# A nanobody against the FKBP-type domain of mouse FKBP6

The target was the PPIase FKBP-type domain of mouse FKBP6, an inactive peptidyl-prolyl cis-trans isomerase.

Target sequence: DASVLVKYSGYLEHMDKPFDSNCFRKTPRLMKLGEDITLWGMELGLLSMRKGELARFLFKPAYAYGTLGCPPLIPPNATVLFEIELIDFL

Starting nanobody (VHH), numbered sequentially: QVQLQESGGGLVQAGGSLRLSCAASGTILEDYSVGWYRQAPGKERELVAGIYRTDITYYADSVKSRFTISRDNAKNTVYLQMNSLKPEDTAVYYCAASLGAFSRKVYWGQGTQVTVSS

The predicted pose of the binder on its target:
Amino acid sequence: DASVLVKYSGYLEHMDKPFDSNCFRKTPRLMKLGEDITLWGMELGLLSMRKGELARFLFKPAYAYGTLGCPPLIPPNATVLFEIELIDFL
Amino acid sequence: QVQLQESGGGLVQAGGSLRLSCAASGTILEDYSVGWYRQAPGKERELVAGIYRTDITYYADSVKSRFTISRDNAKNTVYLQMNSLKPEDTAVYYCAASLGAFSRKVYWGQGTQVTVSS
């Protein structure tokens, strides 16, 4: 149930532009772990990080959006890459 | 409670144009990735156009250059401009919206019928 402050970019495999990112915004994203919405890979990845760390994670579908994907723009069985900077714990 | 409402469908002659609207209530649609799906009788629902939270757009090959997706954040609405319509574009068109990295939650509209006559 921790809150973290992050900058991130998420990419579909083989794409060089992100499907989601807050790196072009002025402020980092506040993210509350343990909410009723999370990707399992994201939660595990963030819990493994230290303050100030920049990490890349490759999430196979089971740790991301699964066999159903996430309409409208994440296809079924997608592997996704996330680049995450953990700015702070709250 | 997030609700999406499509509008703008109807009957149109081949070669004609329609603009579909997806208006949201209960949320700020600017924060979502939004897509238009369509489903013709006997076929599976397919994604035809989308706009990511990053404002990067996607189009299925079958509609590329003919359809344009756009946002109007002041009206909390996403549009699908459909030009050079073909009978093959006949379907119920659905708007879908989801948050990015945090959520697998998807909101769907009820659909609007587009019929393209020859």

All structures and binding outcomes described here were predicted by computer, and none was measured.

## The three CDR loops

The first mutant combined I56→D + S98→L + S103→N in the binder's CDR2 and CDR3, and its predicted binding outcome was a loss against the starting design. Neither could be placed reliably on the target, so no contact explained the difference. The starting design remained the incumbent, the best design so far.

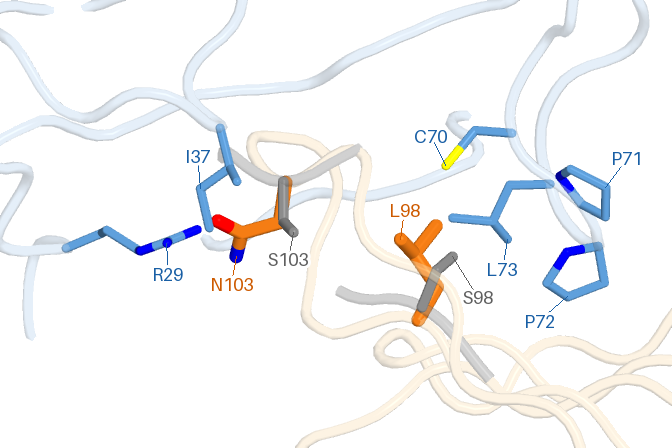
S98→L and S103→N near target I37, C70, P71 and P72, with old side chains in gray, new ones in orange and target residues in blue. Here and below, any dashes link polar atoms that lie close in one sampled model; some don't hold up in repeat predictions, and the text doesn't count them.

The verdict on I56→N was that predicted binding was essentially unaffected. Trading a branched hydrocarbon in CDR2 for a polar amide left the binding geometry unresolved, and isoleucine stayed.

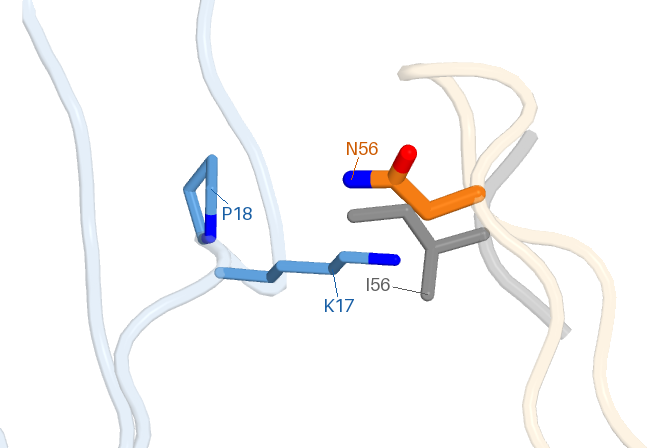
I56→N beside target K17 and P18.

In this binder, S33→W + R104→Y reduced predicted binding. The pair put aromatic rings into CDR1 and CDR3 and removed a positive charge, but without a dependable structure the cause remained unknown.

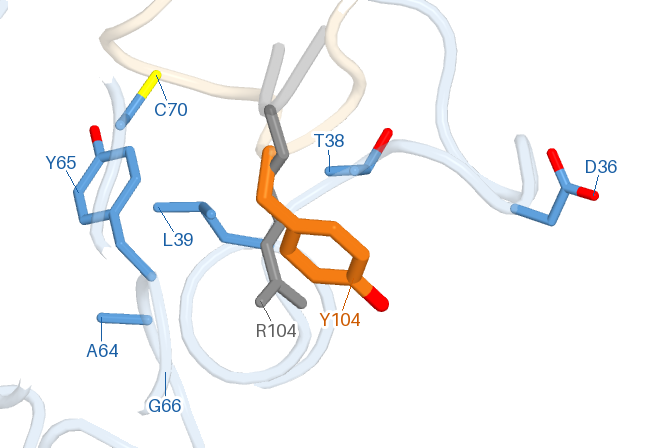
R104→Y with target T38, L39, Y65 and C70.

R53→K was expected to leave the binder about as potent at binding as the incumbent. Lysine preserved the positive charge at this CDR2 position. The complex was still poorly defined, and the mutant was set aside.

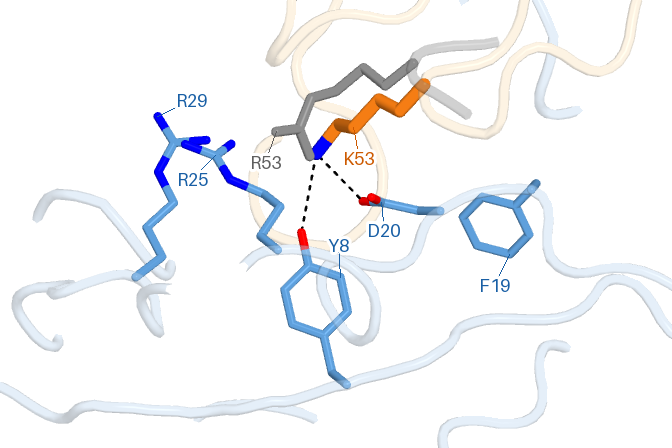
R53→K with target Y8, D20, R25 and R29.

The affinity of the I51→V + T54→Y mutant was estimated to be lower than the incumbent's. One CDR2 side chain shrank while another grew into a ring, and no reliable contacts were available to separate their effects.

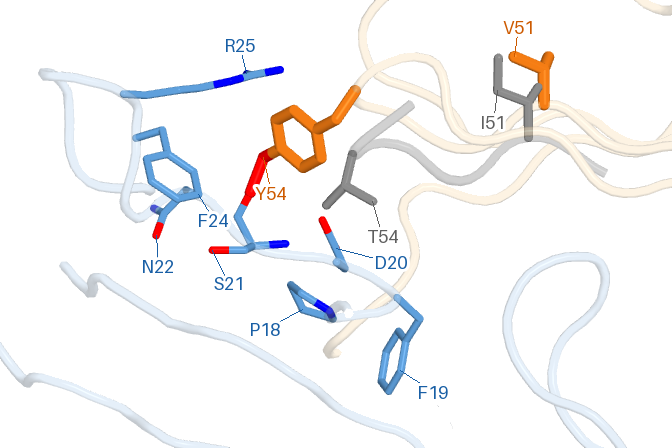
I51→V and T54→Y near target P18, F19, D20 and F24.

Engineering in Y58→Q + G100→D + F102→L was predicted to give the target a partner of about unchanged strength. This mutant did, however, take up a defined position. In its CDR3, L102 lay against target Y8, M31, M42 and F82, a largely hydrophobic cluster, and hydrogen-bonded through its backbone to target T38. Q58 in CDR2 only grazed target M15.

Binder D100 formed a salt bridge with target R29 but also approached the negative charge of target D20, so attraction and repulsion may have offset each other. None of these replacements was kept.

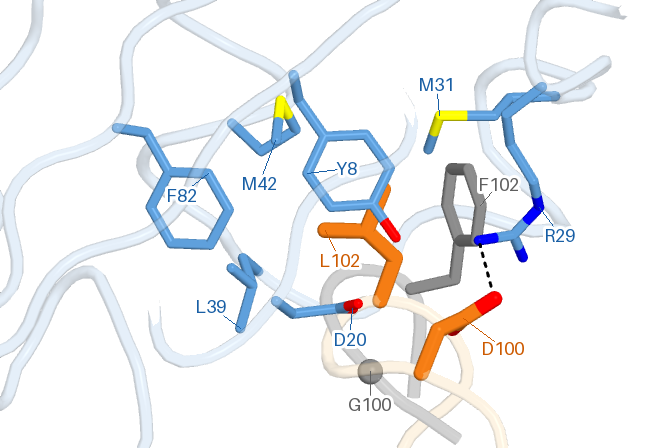
G100→D and F102→L among target Y8, D20, R29, M31, M42 and F82.

For G35→M, the computed binding outcome against the incumbent was a loss. A long side chain at the end of CDR1, where glycine had none, might have caused crowding, although the complex was too uncertain to show it.

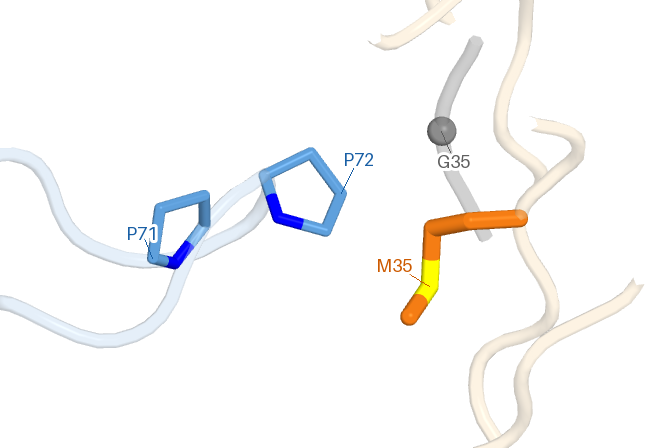
G35→M near target P71 and P72.

T54→N came down to poorer predicted binding. It exchanged a compact, branched alcohol in CDR2 for a longer amide. No trustworthy geometry accounted for the result, and the starting design held its place.

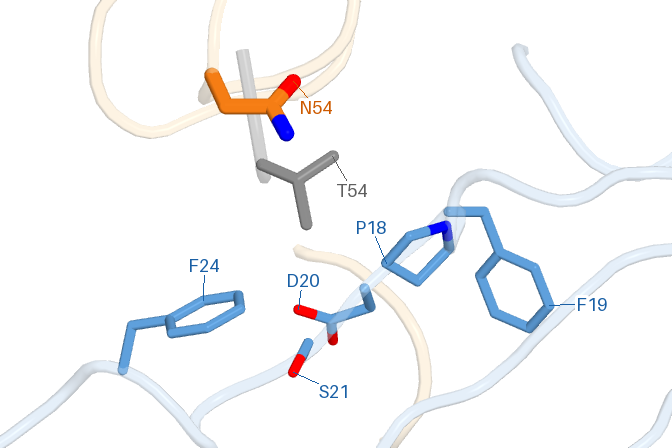
T54→N near target P18, F19, D20 and S21.

## CDR3 and its neighbours

Together, R53→K + A96→P + G100→T boosted predicted binding, and the mutant became the incumbent. Unlike its parent, it had a defined interface. Binder K53 made a salt bridge with target D20 and a hydrogen bond to target Y8. Binder T100 also hydrogen-bonded to D20, rested against target F19 and bonded through its backbone to target Y65. Binder P96, at the base of CDR3, only brushed target P72.

A cation and a hydroxyl are natural partners for an aspartate, and proline may have restrained the loop. R53→K alone had made no clear difference, which suggested that the gain needed at least one of its companions.

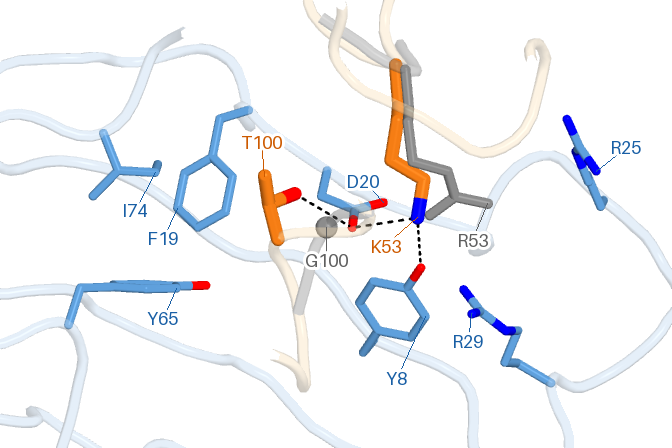
R53→K and G100→T with target Y8, F19, D20 and Y65.

I56→S + T100→G + S103→A was expected to render the binder less potent at binding than the new incumbent. The complex lost its definition again. Binder I56 had leaned on target K17 and binder T100 had engaged target F19, D20 and Y65, whereas binder S103 had made only glancing contacts. Trimming the first two was therefore the likelier cause, though neither change was tested alone.

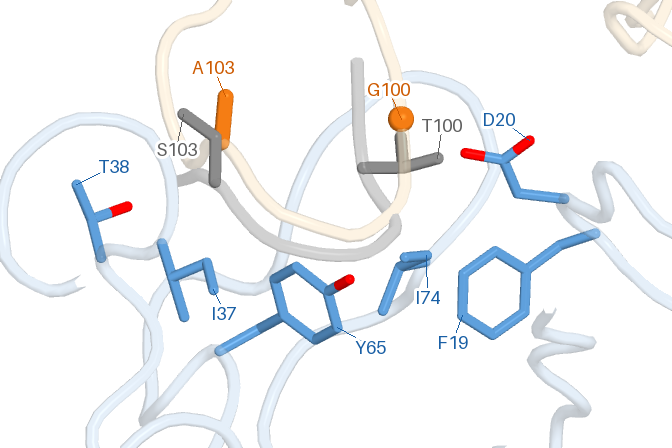
T100→G and S103→A with target F19, D20, I37 and Y65.

The affinity of the G35→D + P96→T mutant was estimated to be far below the incumbent's. Both original residues had lain just within reach of target P72, and the mutant could no longer be placed with confidence. Such slight contacts did not explain so large a fall. A charge in a confined space, or the loss of proline's rigidity, may have disturbed the binder's loops.

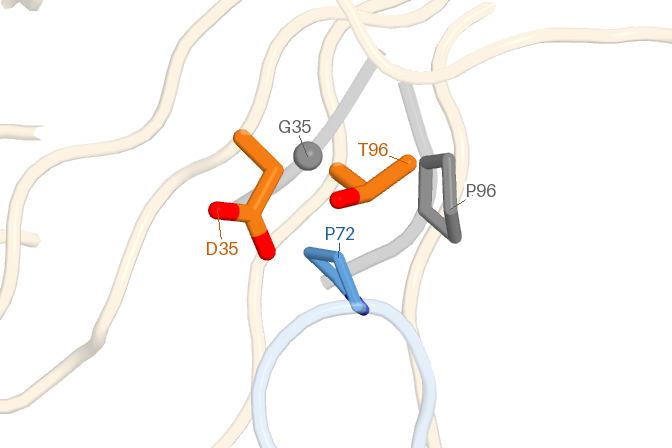
G35→D and P96→T near target P72.

With S103→N + V106→T built into CDR3, the target was predicted to find the binder a tighter partner, and both replacements were carried forward. Binder V106 had rested on target P71. Threonine, nearly the same shape, kept that contact and added a hydrogen bond to the P71 backbone. Binder N103, like the serine before it, only skimmed the surface around target L39, Y65 and C70.

The new hydrogen bond was a plausible source of the gain, although it was not isolated. Some packing was given up: binder S33 and L47 against target P72, and binder Y37 against target P71.

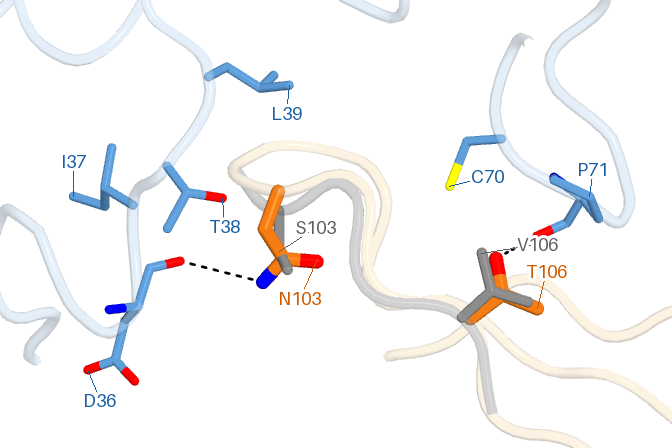
S103→N and V106→T with target I37, T38, L39, C70 and P71.

## CDR2 and the target loops facing it

Measured against the incumbent in the predictions, T54→S was a loss for binding. Binder T54 had hydrogen-bonded to the backbone of target P18 and fitted against target P18 and D20, while serine kept only a faint contact with P18. Binder Y52 also left target M15, and new packing of binder S33 on target L73 and binder Y37 on target P71 did not compensate.

Since serine retained the hydroxyl, threonine's methyl group probably both filled space and oriented the bond. A need for that particular shape would also fit the earlier losses with asparagine and, in a double mutant, tyrosine.

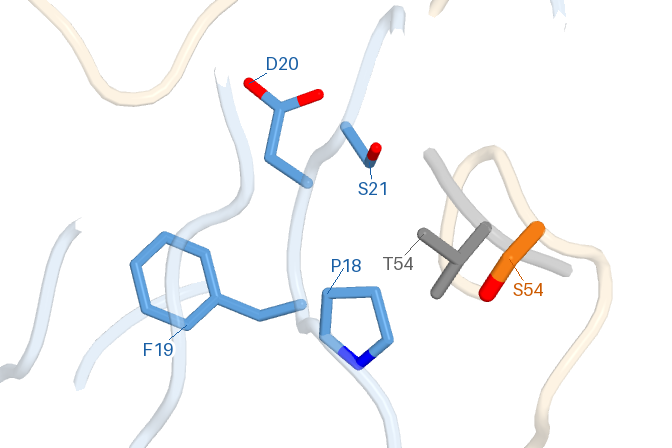
T54→S beside target P18, F19, D20 and S21.

The verdict on V34→Y + G50→S + I51→E was poorer computed binding. All three original residues had been at the fringe of target L73. The new Y34 and S50 made only marginal contacts, and E51 made no lasting one. Elsewhere, hydrogen bonds from binder Y37 to the target P72 backbone and from binder K53 to target Y8 disappeared, suggesting that the replacements acted indirectly by shifting better-placed residues.

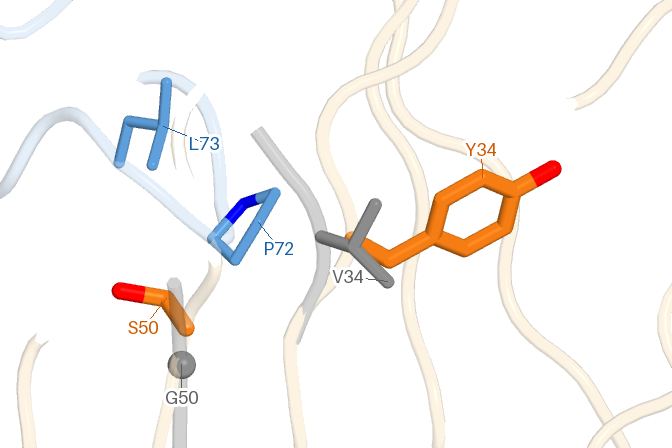
V34→Y and G50→S near target P72 and L73.

In the same incumbent, G50→S + I51→T sharply reduced predicted binding. No reliable complex remained, which the light contacts of binder G50 and I51 with target L73 could hardly explain. Both mutants that added a side chain at 50 and made 51 polar had now lost ground, so these residues may have supported the conformation of CDR2.

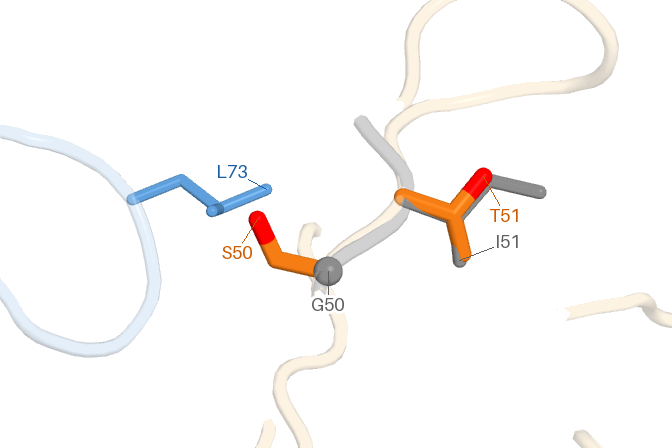
G50→S and I51→T, laid onto the incumbent's pose, near target L73.

## CDR3 across the target's face

R104→P was predicted to render the binder far more potent at binding, and this mutant became the incumbent. The arginine had lain against target L39 and Y65, whereas proline only grazed them and their neighbours. The new contacts arose elsewhere: binder Y52 met target L12, and binder F102 settled against target T38. Binder F102 also lost its backbone hydrogen bond with T38, while binder A101 gained one.

Proline restricts the backbone, so it probably helped by shaping CDR3. Removing the charge seemed a less complete explanation, since tyrosine here had been part of a losing double mutant.

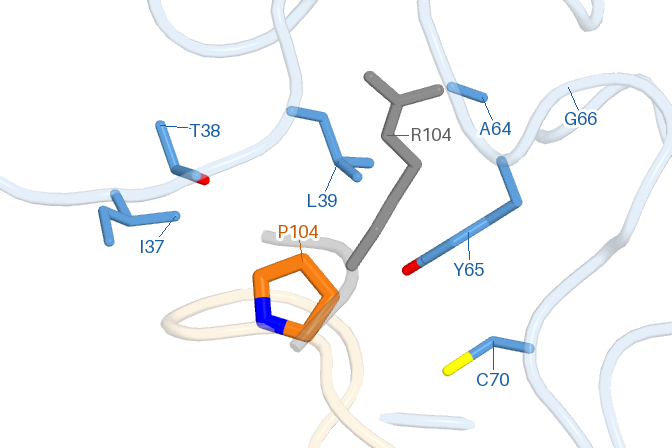
R104→P with target I37, T38, L39, Y65 and C70.

The T106→F mutant's affinity was estimated to be much lower than the incumbent's. Phenylalanine still lay on target P71 but could not hydrogen-bond to its backbone. Binder L47 and Y52 lost their packing with target L73 and L12 respectively, although binder A101 gained target D20 and binder F102 gained target V6 and I37. Valine had also lacked the hydroxyl, so the ring's bulk may have added to the cost by displacing the binder.

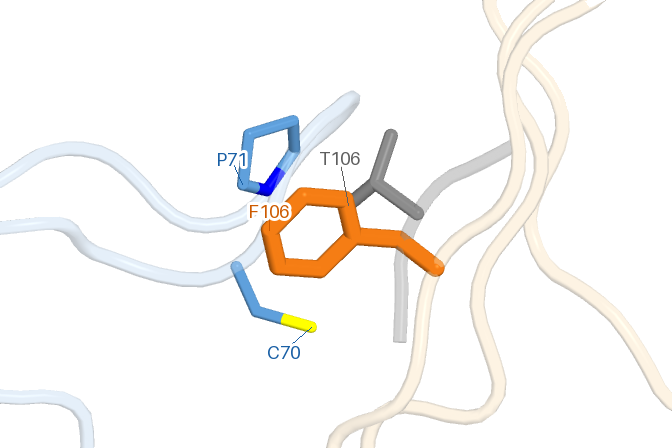
T106→F beside target C70 and P71.

Introducing K53→R + T100→G + N103→S was expected to give the target a far looser partner. Binder R53 reproduced lysine's contacts, including the salt bridge with target D20. Binder G100, however, lost threonine's packing against target F19 and I74 and its hydrogen bonds to target D20 and Y65. Binder S103 lacked the backbone-to-backbone hydrogen bond that N103 by then made with target I37.

Binder A101 picked up contacts with target D20 and Y65, but binder S98 lost its bond to the target P71 backbone. The pattern pointed toward positions 100 and 103 without separating them.

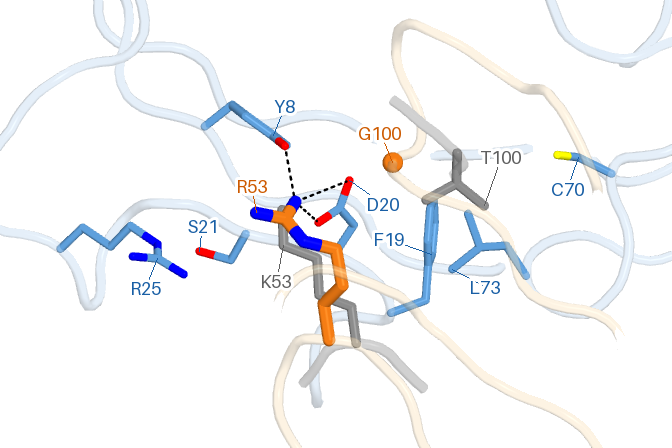
K53→R and T100→G with target Y8, F19, D20, R25 and L73.

## The interface as a whole

The best design overall carried R53→K + A96→P + G100→T + S103→N + R104→P + V106→T. It was predicted to bind far better than the starting nanobody, with moderate confidence in the modelled interface.

Final sequence: QVQLQESGGGLVQAGGSLRLSCAASGTILEDYSVGWYRQAPGKERELVAGIYKTDITYYADSVKSRFTISRDNAKNTVYLQMNSLKPEDTAVYYCPASLTAFNPKTYWGQGTQVTVSS

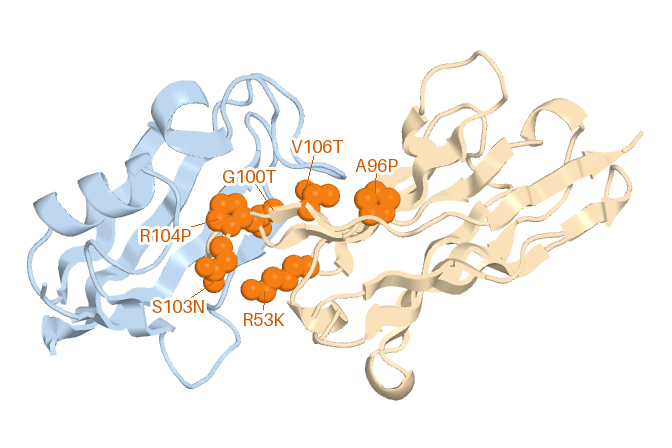
The whole final complex, with the target in pale blue, the binder in pale orange and side chains that differ from the start as orange spheres.

The predictions favored a binder that surrounded target D20 with complementary groups: a cation at 53, and threonines at 54 and 100 that could both pack and hydrogen-bond. Beside these, binder A101 and F102 supplied nonpolar cover for target Y8, M31, M42 and F82. Binder Y52 laid an aromatic ring against target L12, F19 and L73, binder I56 leaned on target K17, and binder D31 paired with target R25.

The target's P71–P72 loop was best served by hydroxyl groups, with binder S98, T106 and framework Y37 all bonding to its backbone, while framework L47 covered the adjacent target L73. Within CDR3, the predictions clearly favored proline at 104, apparently for its effect on loop shape. Binder P96 and N103 were supported only in combination with other replacements.

The predictions disfavored replacing binder T54, even with serine, and placing phenylalanine at 106. Mutants that enlarged binder G35 or G50, altered I51 or returned position 100 to glycine also fared worse, mostly alongside other changes. The preferred binder kept those supporting residues intact and met the target's aspartate and exposed backbone with closely fitting hydrogen-bond donors.